Antibody variants against Xanthomonadales acetolactate synthase

The target is acetolactate synthase from Xanthomonadales, possibly a single domain of it: MQFRLDLQISAAEGALVRVLGMIERRGFTASSVQAQRQADGSWQLQMEVSGQRPGHTLALQLGKIYDCLAVNVSPLAAECAA

The starting antibody Fv, numbered sequentially along each chain, is: VH: QVQLQESGPGLVKPSETLSLTCTVSGGSISTDYKYWGWIRQPPGKGLEWIGSITYEGSSDYNPSLKSRVTISVDTSKNQFSLKMNSMTAADTAVYYCARLDLLRGSSGMYVGSAAIAYWGQGTLVTVSS VL: QSALTQPPSVSGAPGQRVAISCTGSSANSGAIHAVHWYQQLPRTAPKLLIYGNSYRLSGVPDRFSGSQSGTSASLVITGLQPEDEADYFCQSRDSRNDRTVFGTGTKVTVL

This is the structural model for those sequences.
């Protein structure tokens, strides 16, 4: 299963690395990662991931983590013509 | 609309195991982005989170209770349950079952942790010797 | 124990403004993210009012508002009504163990 993740990550020291590590430990493999540090020290993170578990399970787990302020999980868009 | 109803004994002897069931109606327990949880409230006191479970069986527990708590789900009966071992007088409380939802903010993203969107009526459990 | 701190009680006359604070424990982060607020009317189960610091659940009057800054969150009731007399609880996460924690509760009295 392939998903796009959009995350807002807190300004806490090490927050970005902790979130990335958690995603990997949960069995999701990243194919792309982009992160932008905001003026307040927080992060905006966009990832494309694949895994064998449903994307909503990752959203629930990320929502439990102090470092993760907001999350969205969506299917990767097909490259099909409309 | 989703409704939650606790069932189980109202009286438990010290050292015995509490067993409660929550029956879900008006919706399916097999729903993505939901936790099914238990919260308790000692008489005249505040709320304490006990734990939660997803319909796939992934559970999470209050660390202070984890050694004696098990939450399970039965999707065929649309129910989830709480077992709590080694009950003492300090465990006397109203026990609520609940559905926790990830909720969207104005940006369309899920914001924060799951909130307790639906509560059962609560059932008083007294531990008396 | 590791509960969020709320004042035990606040009061106001009908039409007045009351505020309820919710404070994380001390410098060990004390950070409060994604605070949820619940109203518990006498002899009833709590119900969700505000989630994610400031988002009102559908059907909640706009006189209820929430905010968060640093280690503290606040629920504000403007235009206080007699039916607002209840216990109010905040909920957040303990940053040390990602545990769900509730506030100590605040009784709102309408004079």
């Amino acid at each position: 299963m392939q998903f796009r993740l959009d995350l807002q990550i807190s300004a806490a020291e090490g927050a970005l690395v902790r979130v990335l590590g958690m995603i990997e430990r949960r069995g999701f493999t990243a194919s792309s990662v982009q992160a932008q540090r905001q003026a307040d020290g927080s992060w905006q993170l966009q990832m494309e991931v694949s895994g064998q578990r449903p994307g909503h399970t990752l959203a629930l787990q990320l929502g439990k983590i102090y470092d993760c302020l907001a999350v969205n999980v969506s299917p990767l868009a097909a490259e099909c013509a409309a | 609309q989703v409704q939650l109803q606790e069932s189980g004994p109202g009286l438990v002897k010290p050292s015995e195991t509490l067993s409660l069931t929550c029956t879900v109606s008006g919706g399916s327990i097999s729903t993505d982005y939901k936790y099914w949880g238990w919260i308790r409230q000692p008489p005249g006191k505040g709320l304490e989170w006990i734990g939660s479970i997803t319909y796939e069986g992934s559970s999470d527990y209050n660390p202070s209770l984890k050694s004696r708590v098990t939450i399970s789900v039965d999707t065929s009966k649309n129910q989830f349950s709480l077992k709590m071992n080694s009950m003492t007088a300090a465990d006397t409380a109203v026990y609520y079952c609940a559905r926790l939802d990830l909720l969207r903010g104005s940006s369309g993203m899920y914001v924060g942790s799951a909130a307790i969107a639906y509560w059962g009526q609560g059932t008083l459990v007294t531990v008396s010797s | 124990q590791s509960a969020l701190t709320q004042p035990p009680s606040v009061s106001g006359a009908p039409g007045q403004r009351v505020a309820i604070s919710c404070t994380g424990s001390s410098a060990n982060s004390g950070a409060i993210h994604a605070v949820h607020w619940y109203q518990q009317l006498p002899r009833t189960a709590p119900k969700l009012l505000i989630y994610g610091n400031s988002y009102r659940l559908s059907g909640v009057p706009d006189r209820f508002s929430g905010s968060q800054s640093g280690t503290s969150a606040s629920l504000v009731i403007t235009g206080l009504q007699p039916e607002d007399e209840a216990d109010y609880f905040c909920q957040s996460r303990d940053s040390r163990n990602d545990r769900t924690v509730f506030g100590t509760g605040t009784k709102v009295t309408v004079l």

Nothing here is measured: the structures are computed, and the effect of each replacement is inferred from how a model rates the predicted interface.

The first variant, VL R93K in CDR-L3, leaves predicted affinity about the same. Arg93 packs against target Lys64 and Ile65 and hydrogen bonds to the backbone of Gly63 and Lys64, where a helix ends. Lysine keeps the packing and bonds to the backbone of Gly63, Ile65 and Cys68. Both side chains are long, flexible donors, which probably makes them interchangeable here. The starting design remains the parent, the best design so far and the basis for the next variant.

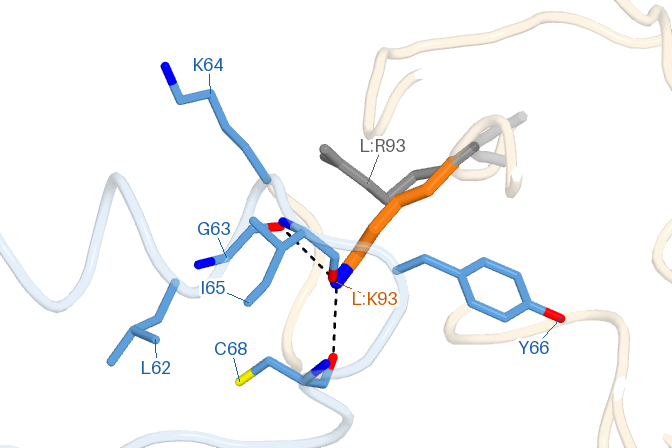
VL R93K beside target Gly63, Lys64, Ile65 and Cys68, with the old side chain gray, the new one orange and the target blue. These views use one predicted model apiece and draw its polar contacts as dashes; only those that persist from model to model count as bonds in the text.

With VL A31I in CDR-L1, the model sees no real change. Alanine only grazes target Tyr66, whereas the larger isoleucine packs against it. The extra contact brings no evident benefit, and alanine stays.

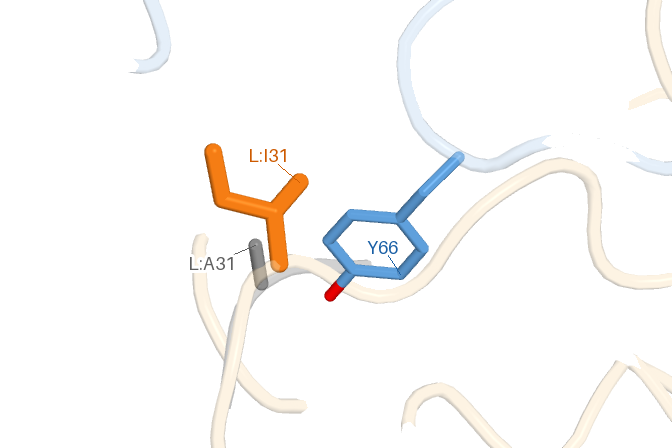
VL A31I next to target Tyr66.

VH Y110W, in CDR-H3, is predicted to bind more weakly. Tyr110 packs on target Val71, in a strand, and the two residues share a backbone hydrogen bond. Tryptophan preserves both interactions and also reaches target Ala59, Asn72 and Val73. Touching more residues need not mean fitting better, and the double ring may be too bulky for this spot. The parent is unchanged.

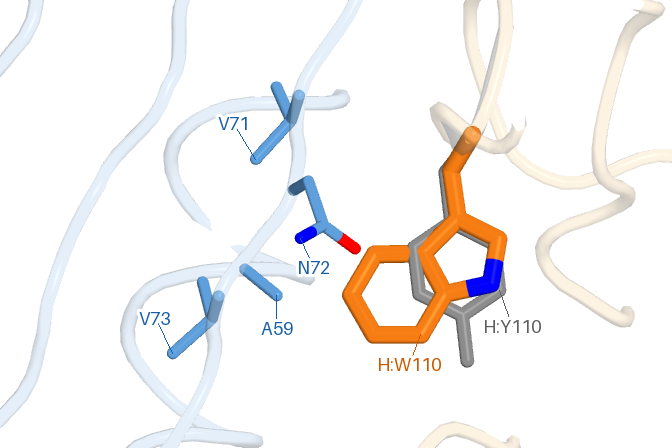
VH Y110W with target Ala59, Val71, Asn72 and Val73.

Its neighbor is replaced in VH M109S, and the result is a large predicted loss. Met109 lies across two target strands, touching Asp6, Leu7 and Gln8 on one and Ala70, Val71 and Asn72 on the other. With serine, the model cannot place the antibody reliably. A short polar side chain presumably cannot cover the surface that a long, pliable, nonpolar one does, so methionine stays.

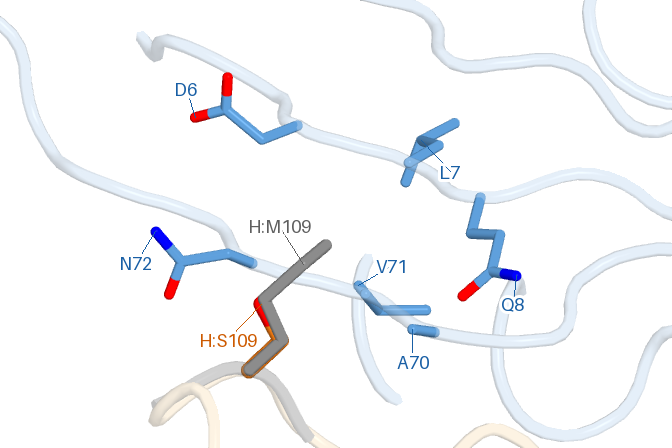
VH M109S with target Asp6 to Gln8 and Ala70 to Asn72.

Combining VH K34Q in CDR-H1 with VH G108Y in CDR-H3 gives a variant that ranks far worse. Position 34 only brushes target Leu60, as either lysine or glutamine. Tyr108 packs on target Asn72, which glycine hardly reached. These contacts do not explain the drop. Losing glycine could restrict the shape of the loop, but the effects of the two replacements cannot be separated, and neither is kept.

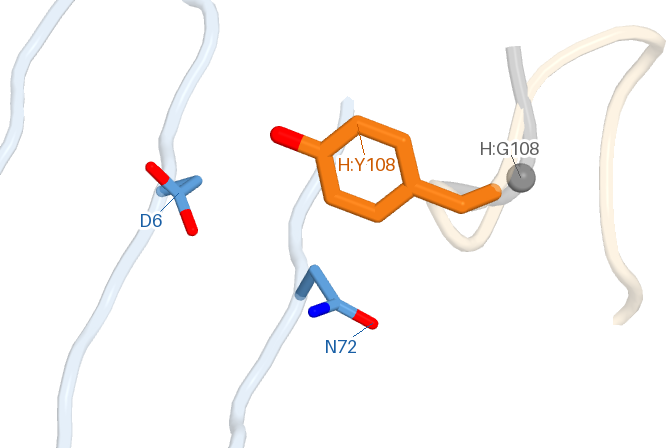
VH G108Y near target Asp6 and Asn72.

VH Y110F is more likely to bind, by the model. Phenylalanine packs on target Val71 and keeps the backbone hydrogen bond, just as tyrosine does, so the contacts alone do not show why. Taken with the tryptophan result, this suggests that the site prefers a compact, nonpolar ring with no hydroxyl to accommodate. This variant becomes the parent.

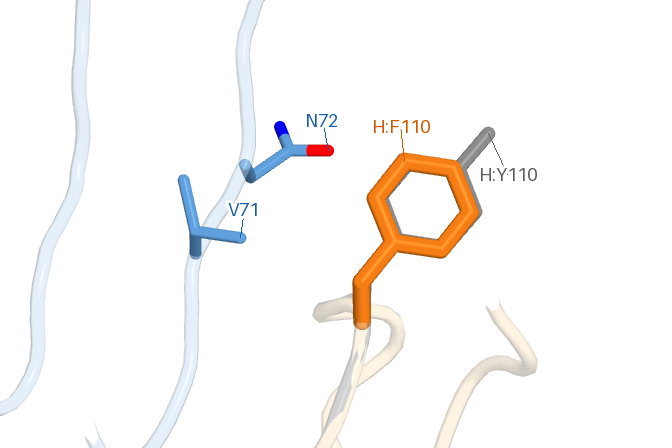
VH Y110F beside target Val71 and Asn72.

Two CDR-H1 replacements, VH Y33T and VH Y35W, together make predicted affinity much lower. In the parent, both tyrosines rest on the target helix, Tyr33 on His56 and Ala59, and Tyr35 on Leu60. The variant has no dependable docked structure. Shrinking one side chain could leave a gap and enlarging the other could crowd the helix, but either or both may be responsible. The pair is discarded.

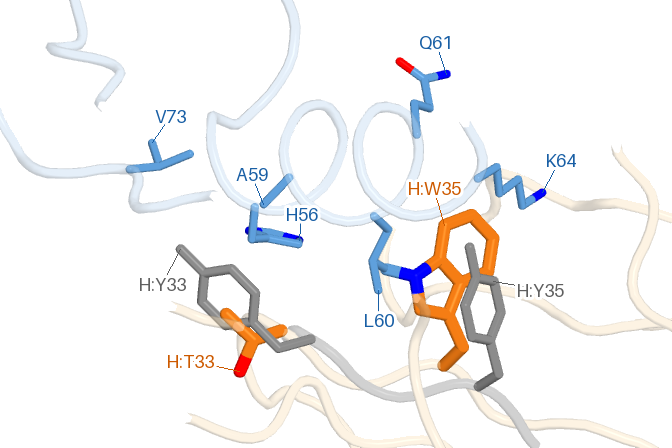
VH Y33T and Y35W along target His56, Ala59, Leu60 and Lys64.

For VH L102G in CDR-H3, the model again predicts far weaker binding. Leu102 packs against target Ala59 and Leu60, a nonpolar patch on the same helix. With glycine, the position of the antibody becomes uncertain. Removing the side chain likely leaves that patch uncovered and may also loosen the loop. Leucine is retained.

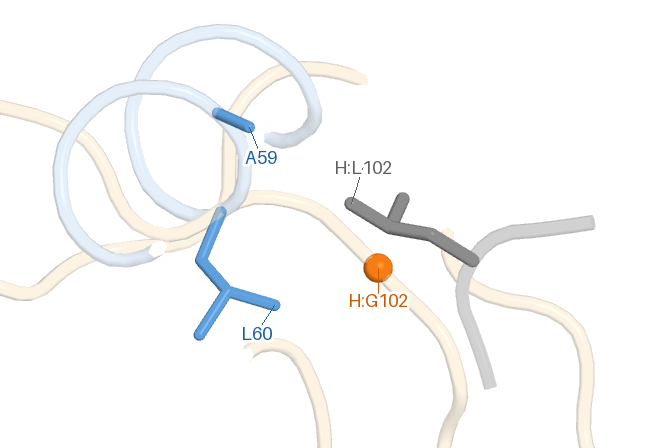
VH L102G, laid onto the parent's pose, with target Ala59 and Leu60.

On its own, VH Y33H ranks far worse than the parent. Histidine still packs on target His56 and adds a hydrogen bond to it through its own backbone, but it loses Ala59. Elsewhere, VL Ala31 and VL Asp98 gain hydrogen bonds to target Tyr66, evidently without compensating. Tyrosine's larger ring may be needed to span His56 and Ala59, a reading that also fits the earlier variant containing threonine. Tyr33 stays.

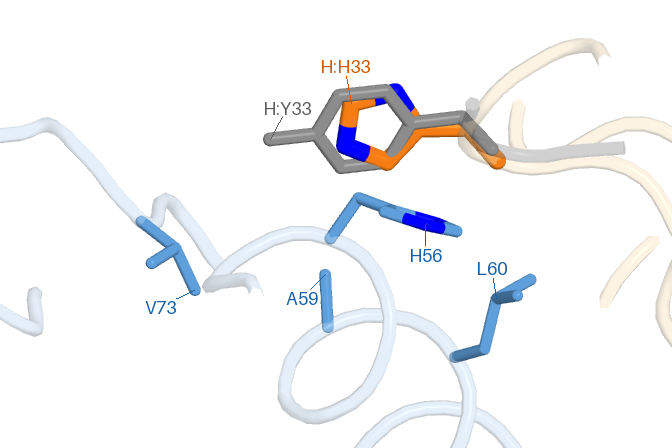
VH Y33H with target His56, Ala59, Leu60 and Val73.

VL A34N, in CDR-L1, brings a predicted gain. Alanine has no consistent contact with the target, while the asparagine amide reaches far enough to hydrogen bond to the backbone of target Leu69. Nearby, VL Ala31 gains a backbone hydrogen bond to target Tyr66, VL Arg93 packs on Tyr66, and VL Asp98 packs on target Ile65. The salt bridge between VH Asp60 and target Lys64 is lost. The benefit may come from VL settling more closely against this loop as much as from the new bond. This variant is the new parent.

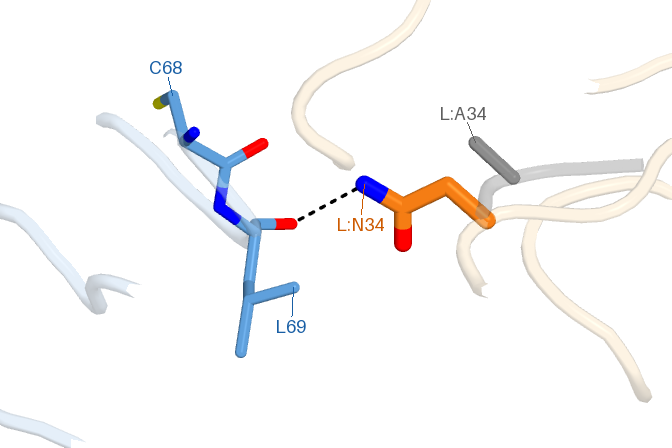
VL A34N beside target Cys68 and Leu69.

VL Q93 is introduced by the replacement R93Q, which ranks about level with the parent. Here Arg93 bonds to the backbone of target Lys64 and packs on Lys64 and Tyr66. Glutamine bonds to the backbone of Gly63 and Lys64 and keeps the Tyr66 packing. The VH Asp60 salt bridge returns, and VH Ser113 gains a backbone hydrogen bond with target Gly63. Since arginine, lysine and glutamine all serve, donating hydrogen bonds seems to matter more than charge. Arginine is carried forward.

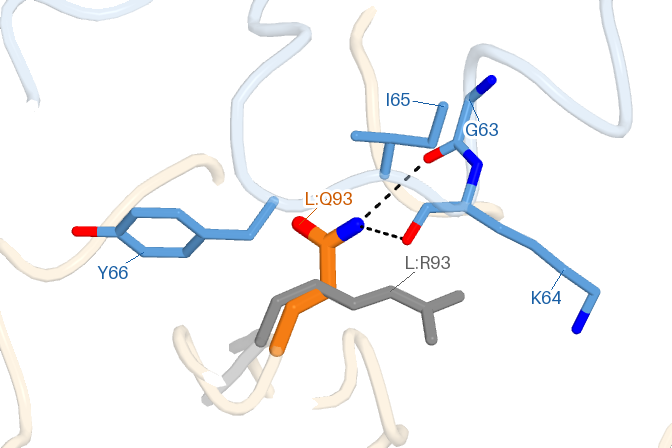
VL R93Q with target Gly63, Lys64, Ile65 and Tyr66.

Predicted affinity is lower with VH Y55Q in CDR-H2. Tyr55 makes only glancing contact with target His56, and glutamine makes no steady contact at all. The larger changes are indirect: VH Asp32 loses its hold on target His56, and VH Tyr33 leaves Ala59. VH Glu56 gains a salt bridge to target Arg53 and a hydrogen bond to Thr57, and VH Ser113 bonds to the target backbone at Gly63, but these do not make up the difference. Tyr55 may help position CDR-H1 against the helix, and it stays.

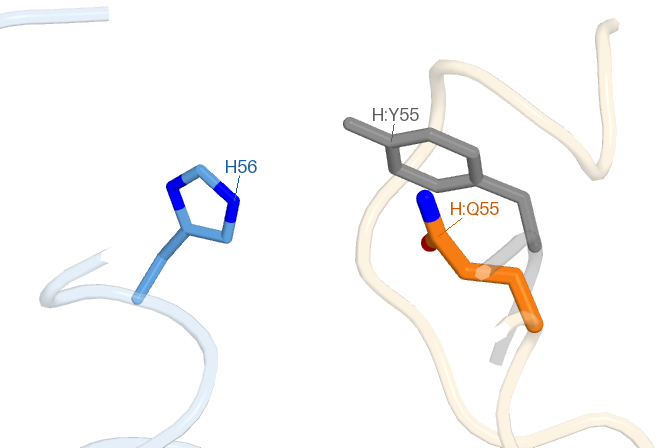
VH Y55Q near target His56.

VL N34D makes little difference to the prediction. Aspartate lacks the amide donor of asparagine and loses the hydrogen bond to the backbone of target Leu69. Meanwhile, VH Asp60 regains its salt bridge with target Lys64, and VL Arg93 bonds to the backbone of target Ile65. These changes may offset the loss, or the Leu69 bond may never have been the main advantage over alanine. The parent keeps asparagine.

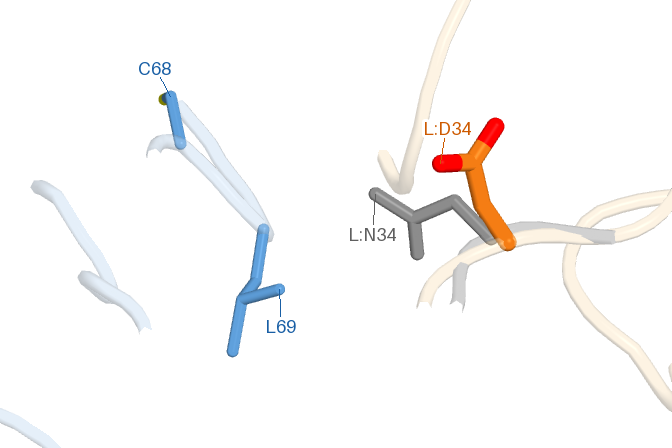
VL N34D beside target Cys68 and Leu69.

The CDR-L1 pair VL G30M and VL H33F is much less likely to bind, by the model. Gly30 just reaches target Tyr66, and methionine finds no lasting contact. His33 packs on target Ser10, Tyr66 and Leu69 and hydrogen bonds to the Tyr66 backbone. Phenylalanine keeps the Tyr66 and Leu69 packing, but loses Ser10 and has no ring nitrogen to make the bond. That is a plausible cause, though methionine could also contribute. Neither replacement is kept.

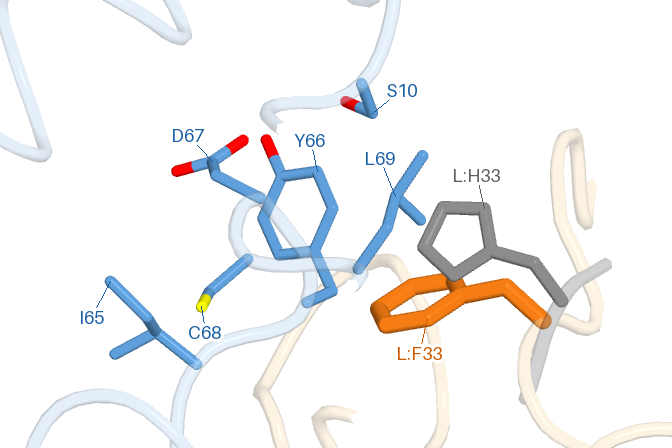
VL H33F with target Ser10, Tyr66 and Leu69.

Reversing a charge with VH D32R in CDR-H1 yields neither a predicted gain nor a loss. Aspartate hydrogen bonds to target His56 and packs against it. Arginine keeps only the packing, while the salt bridge from VH Asp60 to target Lys64 reappears. Neither the negative charge nor the hydrogen bond seems essential at this position. The parent stands.

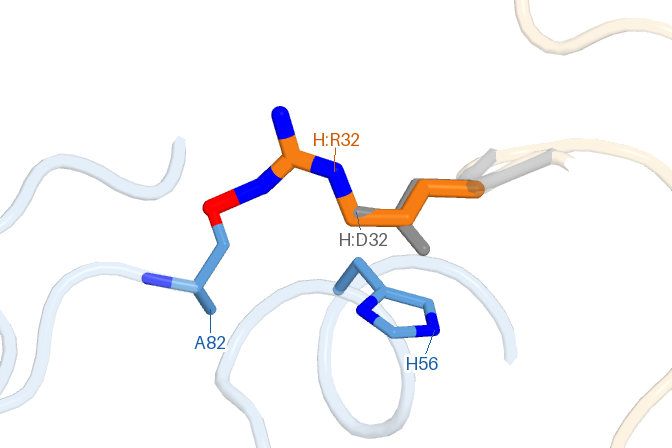
VH D32R near target His56 and Ala82.

VH S113K, in CDR-H3, is predicted to bind far more weakly. Serine sits at the edge of contact with target Gly63. Lysine hydrogen bonds to the backbone of target Lys64 and Ile65, but VL Arg93 loses its packing on target Tyr66 and VL Asp98 loses its bond to the Tyr66 backbone. The long, charged side chain may intrude where CDR-L3 already sits, gaining bonds at its neighbors' expense. Serine stays.

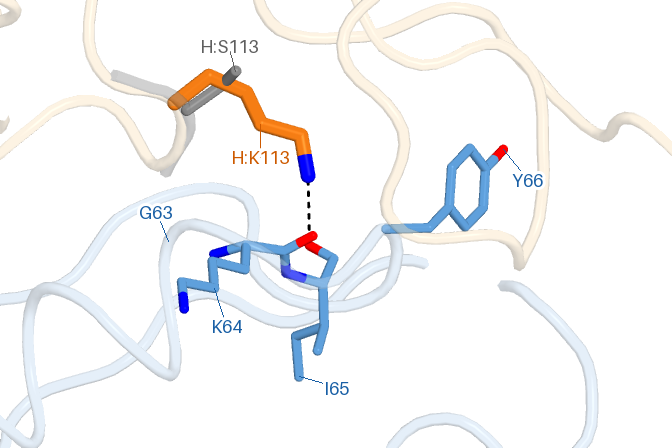
VH S113K with target Gly63, Lys64, Ile65 and Tyr66.

With VH Y35R and VL G30R together, predicted affinity is higher. In this parent, VH Tyr35 packs on target Leu60 and Lys64 and hydrogen bonds to the Leu60 backbone. Arginine keeps only the Leu60 packing and lies close to the positive charge of Lys64. VL Arg30 packs on target Ala12 and Tyr66, where glycine made scant contact, but it too approaches a positive residue, target Arg18. The added packing may outweigh these potential repulsions, although neither replacement can be credited separately. Both are kept.

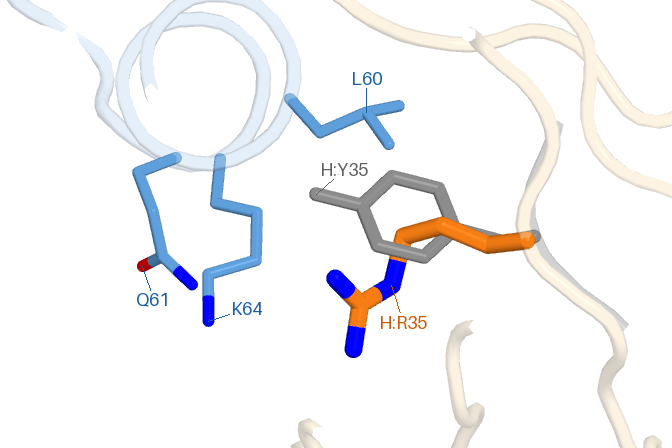
VH Y35R beside target Leu60, Gln61 and Lys64.

This last variant is the best overall, carrying VH Y35R and Y110F with VL G30R and A34N. It ranks far better than the starting design, and the model is confident in its interface.

The final sequence is: VH: QVQLQESGPGLVKPSETLSLTCTVSGGSISTDYKRWGWIRQPPGKGLEWIGSITYEGSSDYNPSLKSRVTISVDTSKNQFSLKMNSMTAADTAVYYCARLDLLRGSSGMFVGSAAIAYWGQGTLVTVSS VL: QSALTQPPSVSGAPGQRVAISCTGSSANSRAIHNVHWYQQLPRTAPKLLIYGNSYRLSGVPDRFSGSQSGTSASLVITGLQPEDEADYFCQSRDSRNDRTVFGTGTKVTVL

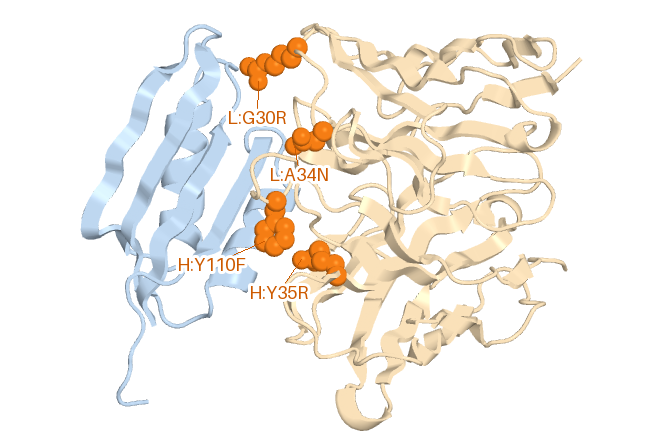
The final complex, with the target pale blue, the antibody pale orange and the side chains that differ from the start as orange spheres.

The predictions favor a binder that covers the target's strands, its helix and the loop between them. On the strands, they favor a long nonpolar side chain at VH Met109 and a compact, nonpolar ring at VH Phe110 against target Val71, while the backbone of VH Phe110 and Gly112 pairs with target Val71 and Leu69. On the helix, they favor the large ring of VH Tyr33 over target His56 and Ala59, and the nonpolar bulk of VH Leu102 over Ala59 and Leu60, with VH Tyr55 as likely support.

Around the target's Tyr66 loop, the predictions favor polar side chains: a long hydrogen-bond donor at VL position 93, asparagine or aspartate at VL position 34, and probably histidine at VL position 33. Arginines at VH position 35 and VL position 30 are supported only as a pair, and VH position 32 tolerates either charge. The changes to avoid are smaller side chains at VH positions 33, 102 and 109, glutamine at VH position 55, tryptophan at VH position 110 and lysine at VH position 113. In these models, a new contact is no guarantee of a gain, especially when it disturbs contacts already in place.